User: How can an antibody grip a surface that mixes exposed hydrophobic groups with charges of both signs? The target is an excisionase family DNA-binding protein from Mycobacteriales, and the binder is an Fv.

Target: MSHKALNKSHYRTYGDAMTENSAEQVARLHRIDSARERLGIGRSKIFELIASGELRSVKIGRTRLIPESAIIELIDRLENGVA

Starting VH and VL: VH: QVQLVQSGAEVKKPGSSVKVSCKASGGSFSDATYHWVRQAPGQGLEWMGEILPSDGVTDYNQRFKGRVTITADESTSTAYMELSSLRSEDTAVYYCARRSLEVLTHALDIWGQGTLVTVSS VL: DIVMTQTPLSLSVTPGQPASISCRSSQSVRFSKSTNVLHWYLQKPGQSPQLLIYEASNRASGVPDRFSGSGSGTDFTLKISRVEAEDVGVYYCMQSLRGKYTFGQGTKLEIK

The two are predicted to dock like this:
């Protein structure tokens, strides 16, 4: 198991995230443009969130990707006031 | 193993500027944010700002009122902090520090050795 | 800004005895249900700060197990179970919530 970005691998309850979906799909990784569009924000803002640590990212080779779980966790924190 | 090596001590006059460098070696420069933290003699630590080198995204402590500019050069794996309009109260040791985006501790885990900047008439 | 308040500001300890340092934040530094972005640093005399504890309770690599951290939300504690001469220096807490970083005032630890 790699770093904290993958720490919630294997179907565990995800702390303050809503990701305790019964029997749902495995984690997926998004390119920046996909993550940006899902969050409804611009490129500058997504990189601010990455830089601040509010949005987790991982790299495969030179490509920075955003885990689905990171997007879900960010949205959950924003909706529940833990931000 | 990442190391951060800073430029040497400087003596400056009030009203001038200083630019301190911070060279990273032994790891990925682009997969981290680089921060500047200063410490006046006998005082605590004060965060000045940060940069994400891959995209040039910066954030600054408002206390410095636009006097600080942080830049990075990926080709030399070097971060820079420039502080302008120096005052005697800017006399301090200036540290650079790194936060990994790979190992998500949210902490400043690697620190440079510090650069003393003395501002005197 | 999130203000970090440490107590005590100085501490004099007999070698082998425990020490405890408190850090209180003006706002919660809880990042998620299980994560508080509160960190502890030691600055030994003449040295750069070094990370001791990250995210409230995790020891950084190479940090002896006599150091432990605990707490959540706004109240955090660093404990040293048996103080040794090499532990002398100034201890700082720091929060990293939402990218704006602030430090406590520091706690100077000395040996009696």
């Amino acid at each position: 198991m790699s770093h904290k970005a993958l720490n919630k691998s294997h179907y565990r309850t995800y702390g303050d995230a809503m990701t305790e979906n019964s029997a749902e799909q495995v984690a997926r990784l998004h390119r920046i443009d996909s993550a940006r569009e899902r969050l409804g924000i611009g490129r500058s803002k997504i990189f601010e969130l990455i830089a601040s640590g509010e949005l987790r990212s991982v790299k495969i080779g030179r490509t920075r990707l955003i885990p689905e779980s990171a997007i879900i966790e960010l949205i959950d924190r924003l909706e529940n006031g833990v931000a | 193993q990442v190391q951060l090596v800073q430029s040497g001590a400087e003596v400056k006059k009030p009203g001038s500027s200083v630019k301190v460098s911070c060279k990273a070696s032994g790891g990925s420069f682009s997969d981290a944010t680089y921060h500047w933290v200063r410490q006046a003699p006998g005082q605590g630590l004060e965060w000045m700002g940060e940069i994400l080198p891959s995209d040039g995204v910066t954030d600054y402590n408002q206390r410095f009122k636009g006097r600080v500019t942080i830049t990075a050069d990926e080709s030399t794996s070097t971060a820079y902090m420039e502080l302008s309009s120096l005052r005697s109260e800017d006399t301090a040791v200036y540290y650079c520090a790194r936060r990994s985006l790979e190992v998500l501790t949210h902490a400043l885990d690697i620190w440079g050795q510090g650069t003393l900047v003395t501002v005197s008439s | 800004d999130i203000v970090m308040t440490q107590t005590p500001l100085s501490l004099s300890v007999t070698p082998g005895q425990p020490a405890s340092i408190s850090c209180r934040s003006s706002q919660s530094v809880r990042f998620s249900k299980s994560t508080n972005v509160l960190h502890w640093y030691l600055q030994k005399p003449g040295q750069s700060p070094q990370l001791l504890i990250y995210e409230a309770s995790n020891r950084a690599s190479g940090v002896p197990d006599r150091f432990s951290g605990s707490g959540s939300g706004t109240d955090f504690t660093l404990k040293i179970s048996r103080v040794e001469a090499e532990d002398v220096g100034v201890y700082y807490c720091m929060q990293s919530l939402r990218g704006k970083y602030t430090f406590g005032q520091g706690t100077k630890l000395e040996i009696k």

Reply: It has to cover the hydrophobic groups without leaving buried charges unpaired. Numbering sequentially along each chain, the target offers Phe47, Glu48, Ala51 and Arg77 on helices, Gly53, Glu54 and Arg56 in a loop, and Lys59 and Arg64 on strands. All structures and binding effects here are computed by a model rather than measured.

User: VH Leu52, in CDR-H2, rests against target Ala51. What does p.Leu52Phe do?

Reply: The model makes this variant far less likely to bind than the start. It finds no reliable pose, so crowding by the larger ring is only a guess.

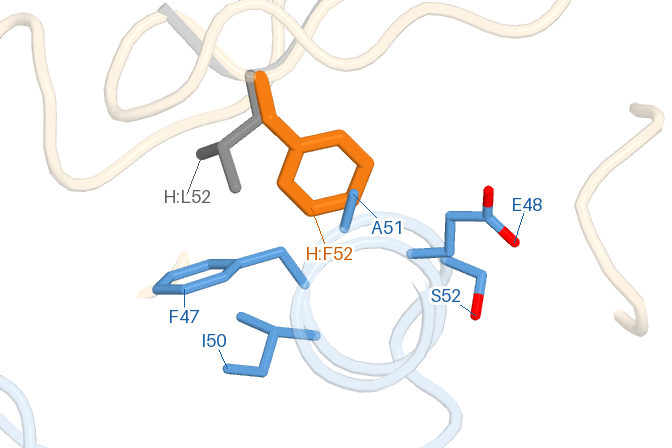
VH p.Leu52Phe is overlaid on the earlier pose near target Phe47 and Ala51, with the old side chain gray, the new orange and target residues blue. The close-ups each come from a single predicted structure, whose polar contacts are dashed; the text goes by what most predictions agree on, which may be fewer bonds.

User: What about VL p.Gly99Thr? That CDR-L3 glycine just grazes target Ser52.

Reply: Binding is predicted to be less likely. The variant's placement is uncertain, but the loop may need glycine's small size or backbone freedom.

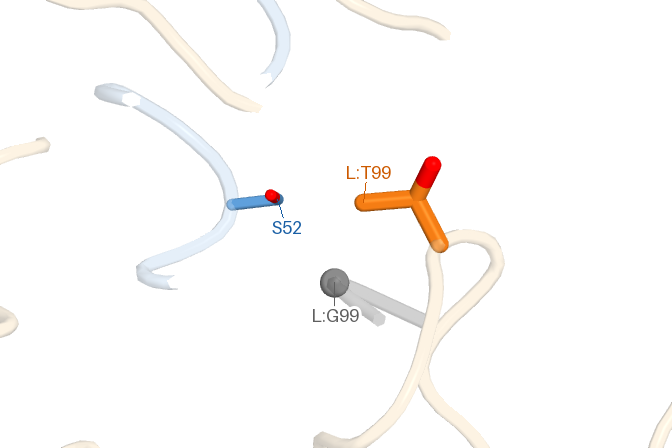
VL p.Gly99Thr is shown with target Ser52.

User: VL Lys33, in CDR-L1, has no lasting target contact. How does p.Lys33Ser fare?

Reply: It is about as likely to bind, by the model, and is not kept. Serine finds no partner either, and a hydrogen bond from VH His106 to the target's Gly53 backbone disappears at no evident cost.

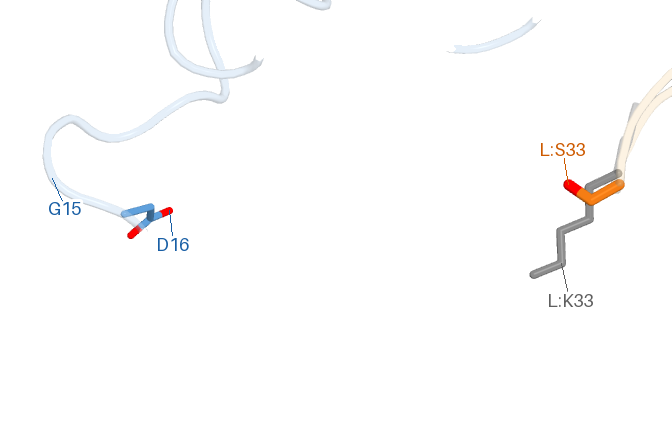
VL p.Lys33Ser appears with target Gly15 and Asp16.

User: And VL p.Phe31Leu, where the ring lies against target Glu54 and Arg77?

Reply: The modelled chance of binding falls. No dependable pose emerges, though a flat ring plausibly covers those side chains better than leucine can.

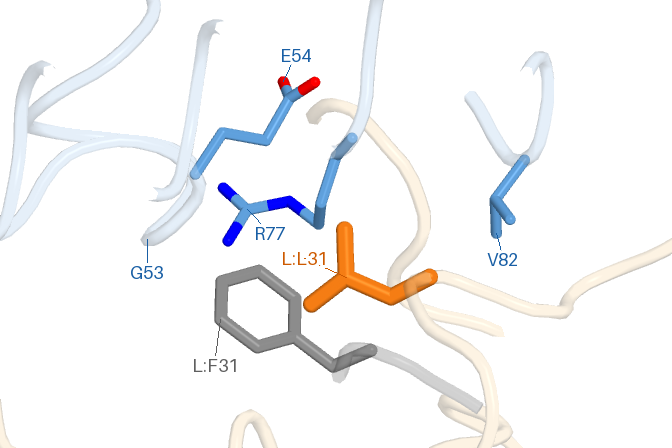
VL p.Phe31Leu is drawn with target Glu54, Arg77 and Val82.

User: VH Arg99, in CDR-H3, hydrogen-bonds to the backbone of target Ala51. What happens with p.Arg99His?

Reply: Binding becomes far less likely, by the model, which cannot settle on a pose. Histidine is probably too short to reach that backbone oxygen.

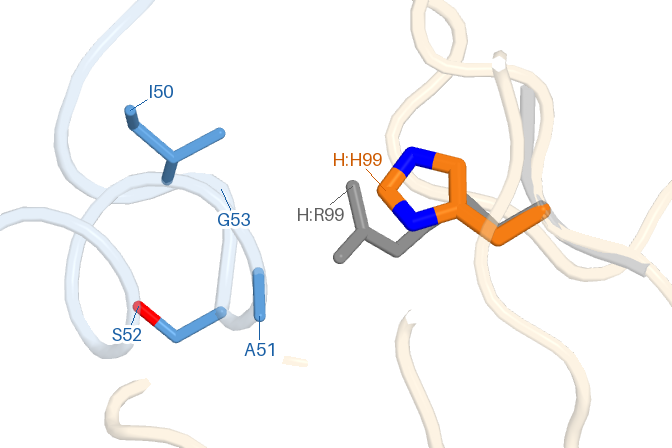
VH p.Arg99His is overlaid on the earlier pose near target Ile50 through Gly53.

User: VL Arg98, in CDR-L3, leans on target Glu54. What of p.Arg98Asn?

Reply: This variant is predicted to be far less likely to bind. Its contacts are unresolved, but asparagine gives up both length and positive charge, either of which could matter beside a glutamate.

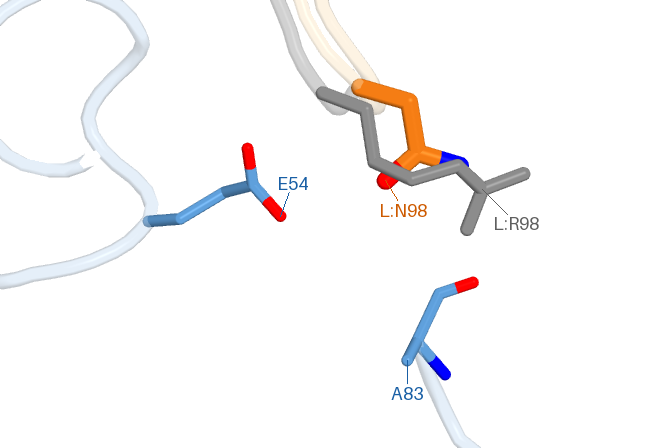
VL p.Arg98Asn is overlaid on the earlier pose near target Glu54 and Ala83.

User: VL Ser32 makes no consistent contact. How about p.Ser32Leu?

Reply: The model rates binding far less likely and gives no trustworthy pose. The contacts don't explain this; leucine might crowd the interface or reshape CDR-L1.

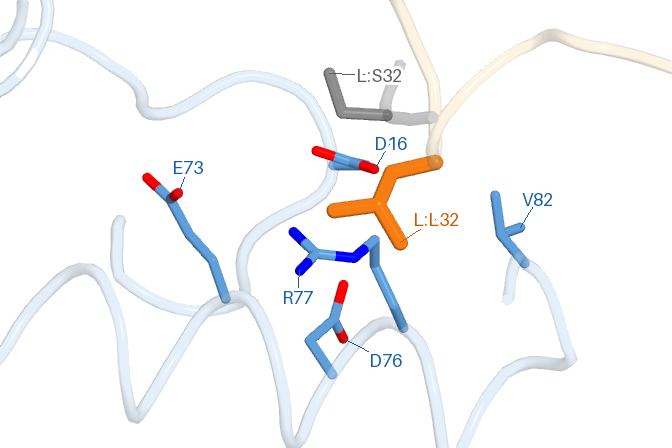
VL p.Ser32Leu is overlaid on the earlier pose near target Glu73, Asp76 and Arg77.

User: VH Leu104, in CDR-H3, touches target Arg56. What does p.Leu104Tyr do?

Reply: It is more likely to bind, by the model, and replaces the start as the best design so far. Tyrosine keeps the Arg56 contact, while VH His106 loses its hydrogen bond to target Gly53. An aromatic face may suit arginine's flat, charged end better.

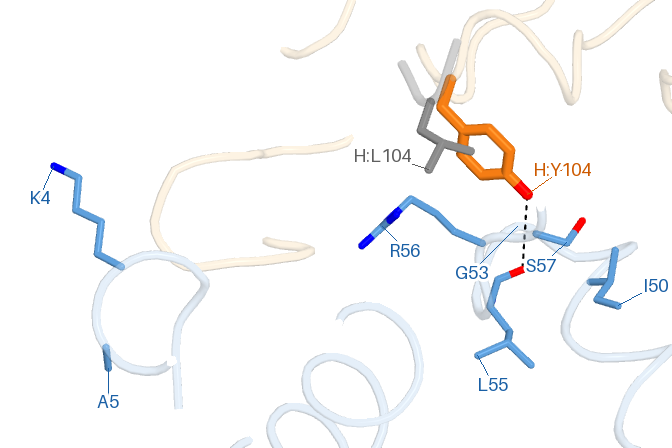
VH p.Leu104Tyr is shown with target Gly53, Arg56 and Ser57.

User: With that tyrosine kept, what about VH p.Asp55Phe? The CDR-H2 aspartate sits against target Phe47.

Reply: The predicted likelihood of binding rises, making this the best design so far. The new ring also meets Phe47, and VH Leu101 gains contacts with target Ile50 and Arg64. An exposed aromatic group probably favors another ring over a carboxylate.

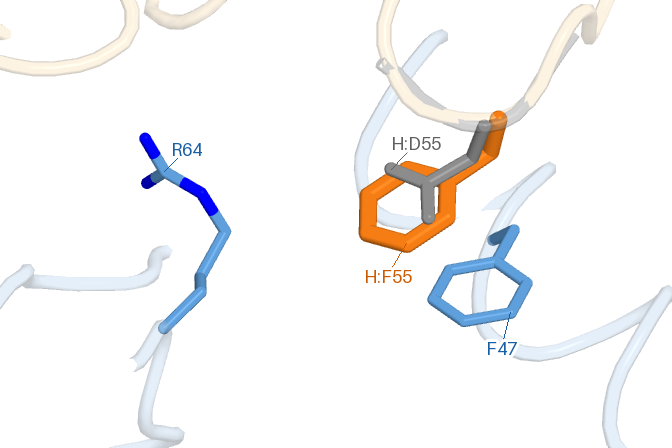
VH p.Asp55Phe appears with target Phe47 and Arg64.

User: Carrying both edits forward, what does VL p.Ser34Arg do? The serine has no stable target partner.

Reply: The modelled chance of binding hardly moves, so serine stays. Arginine makes no lasting contact either, which may be why.

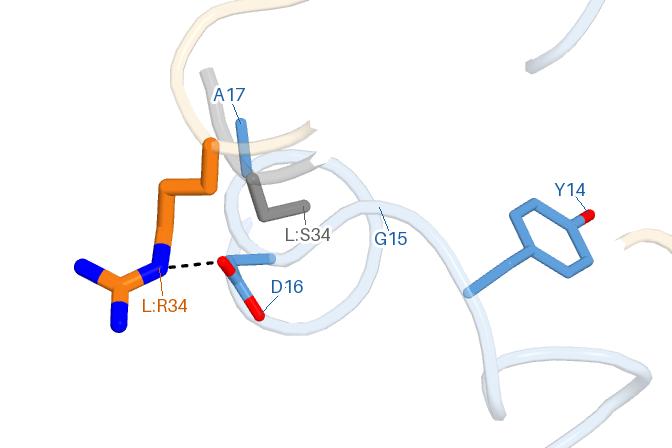
VL p.Ser34Arg is drawn with target Tyr14 through Ala17.

User: In the best design so far, VH Glu102 forms a salt bridge with target Arg64. What about p.Glu102Val?

Reply: By the model, that variant is far less likely to bind. Valine does not engage the target, and VH Leu101 loses its contacts with target Ile50 and Arg64. The charge pair may help hold this stretch of CDR-H3 in place.

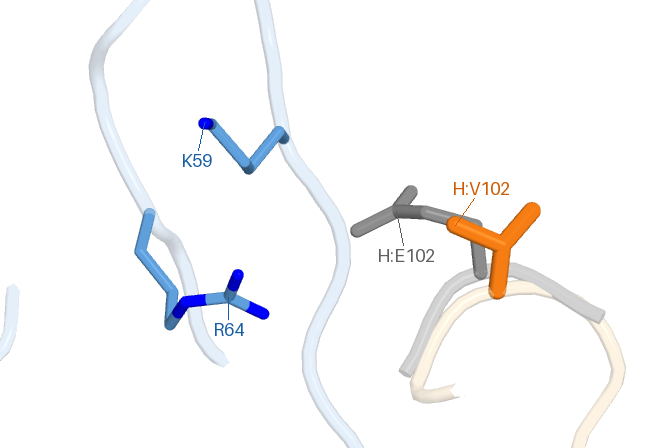
VH p.Glu102Val is shown with target Lys59 and Arg64.

User: Back at VH Leu52, against target Ala51, how does p.Leu52Val compare?

Reply: Binding is less likely in the prediction. Valine still touches Ala51 and VH Phe55 gains target Ile50, but VH Thr33 loses Ala51, and VH Val57 loses target Phe47 and Glu48. Since phenylalanine also does worse, leucine's size and shape seem to fit best.

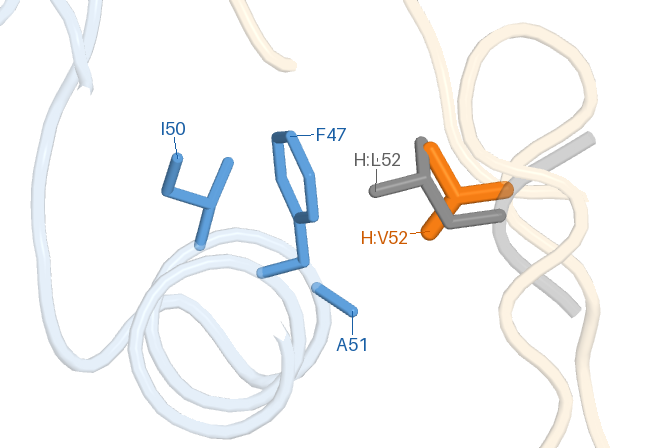
VH p.Leu52Val appears with target Phe47, Ile50 and Ala51.

User: And VH p.Phe55Leu, replacing the ring that meets target Phe47?

Reply: The model judges it less likely to bind than the best design so far. Leucine touches target Phe47 and Ile50, and hydrogen bonds form from VH Ser30 to target Lys59 and Arg64, and from VH Ser54 to Arg64. However, VH Val57 loses target Glu48, and VH Leu101 loses Ile50 and Arg64. The polar gains apparently don't repay the lost packing.

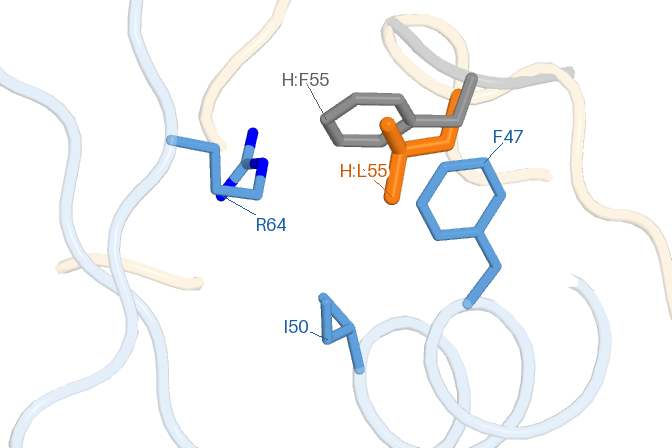
VH p.Phe55Leu is shown near target Phe47, Ile50 and Arg64, with the old binder overlaid on the new pose.

User: What if VH p.Arg99Tyr replaces the arginine that bonds to the target's Ala51 backbone?

Reply: The computed likelihood of binding drops sharply, and no pose is convincing. Tyrosine and histidine can both donate hydrogen bonds, so arginine's reach, flexibility or charge is probably what counts.

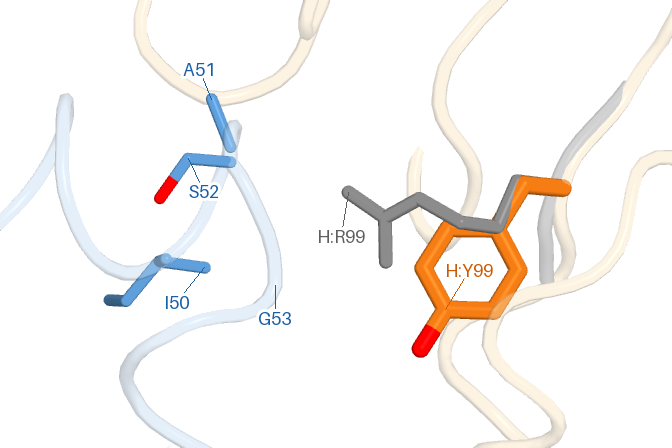
VH p.Arg99Tyr is overlaid on the earlier pose near target Ile50 through Gly53.

User: How does VH p.Phe55Ile fare at the contact with target Phe47?

Reply: It is less likely to bind, by the model. Isoleucine keeps that contact, VH Ser30 hydrogen-bonds to target Lys59 and Arg64, and VH Tyr104 to the target's Ser57 backbone. Yet VH Val57 and Leu101 lose the same contacts as with leucine, suggesting that hydrophobicity alone cannot replace the ring.

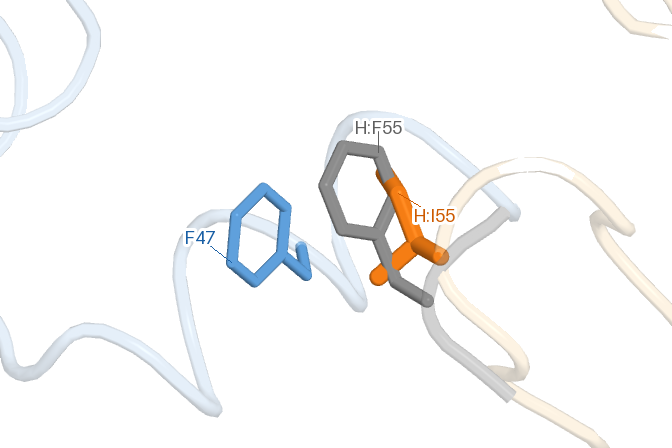
VH p.Phe55Ile is drawn with target Phe47.

User: VH Ser54, in CDR-H2, has no regular contact with the target. What does p.Ser54Glu do?

Reply: This variant is predicted to be far more likely to bind and becomes the best design so far. Glutamate forms salt bridges with target Lys59 and Arg64 and lies against the latter. VH Asp31 loses a salt bridge to Lys59, and VH Leu101 loses target Ile50, but reaching both positive charges with one carboxylate seems to outweigh that.

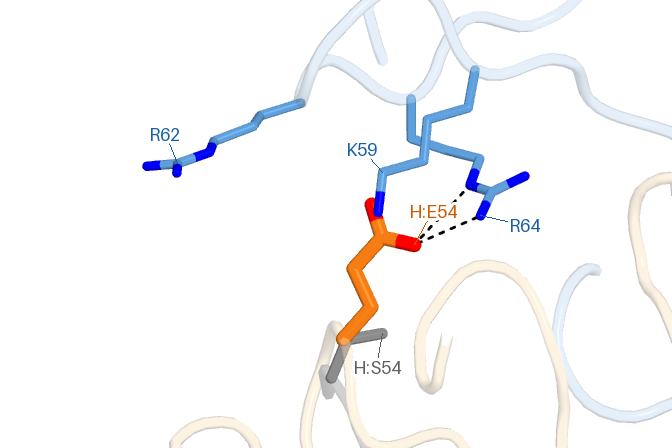
VH p.Ser54Glu appears with target Lys59, Arg62 and Arg64.

User: Which design ranks highest overall?

Reply: The one combining VH p.Ser54Glu, p.Asp55Phe and p.Leu104Tyr, with VL unchanged. By the model, it is far more likely to bind than the start, and its interface is predicted with confidence.

Its sequence: VH: QVQLVQSGAEVKKPGSSVKVSCKASGGSFSDATYHWVRQAPGQGLEWMGEILPEFGVTDYNQRFKGRVTITADESTSTAYMELSSLRSEDTAVYYCARRSLEVYTHALDIWGQGTLVTVSS VL: DIVMTQTPLSLSVTPGQPASISCRSSQSVRFSKSTNVLHWYLQKPGQSPQLLIYEASNRASGVPDRFSGSGSGTDFTLKISRVEAEDVGVYYCMQSLRGKYTFGQGTKLEIK

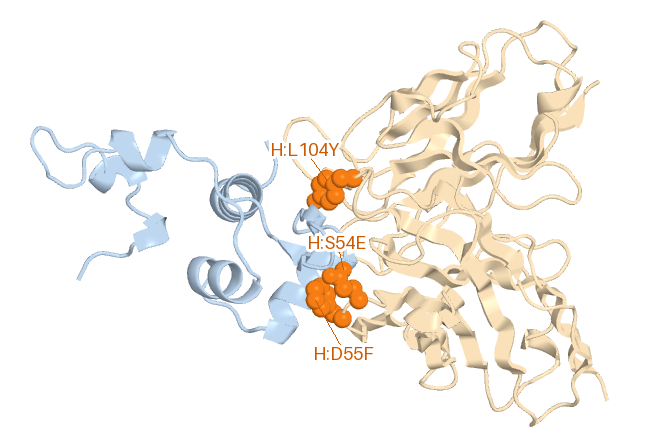
The final complex shows the target in pale blue, the binder in pale orange and side chains that differ from the start as orange spheres.

User: So what does this target want from a binder?

Reply: The predictions favor acidic side chains facing target Lys59 and Arg64, namely VH Glu54 and Asp31. They also favor glutamate over valine at VH 102, although its salt bridge is not among the final contacts. Along the target's Phe47 to Ala51 helix, they prefer an aromatic ring at VH 55 and leucine at VH 52, supported by VH Thr33 and Val57, with VH Arg99 reaching the backbone. The adjoining target loop suits rings and a long positive side chain: VH Tyr104 against Gly53 and Arg56, and VL Phe31 and Arg98 against the target's Glu54.

The predictions disfavor resizing VH Leu52, putting rings at VH 99, shortening VL Arg98, and trading VH Phe55 or VL Phe31 for aliphatic side chains. They tolerate the edits tried at VL 33 and 34, but not the added bulk at VL Ser32 or Gly99, so a residue that makes little contact is not necessarily free to change.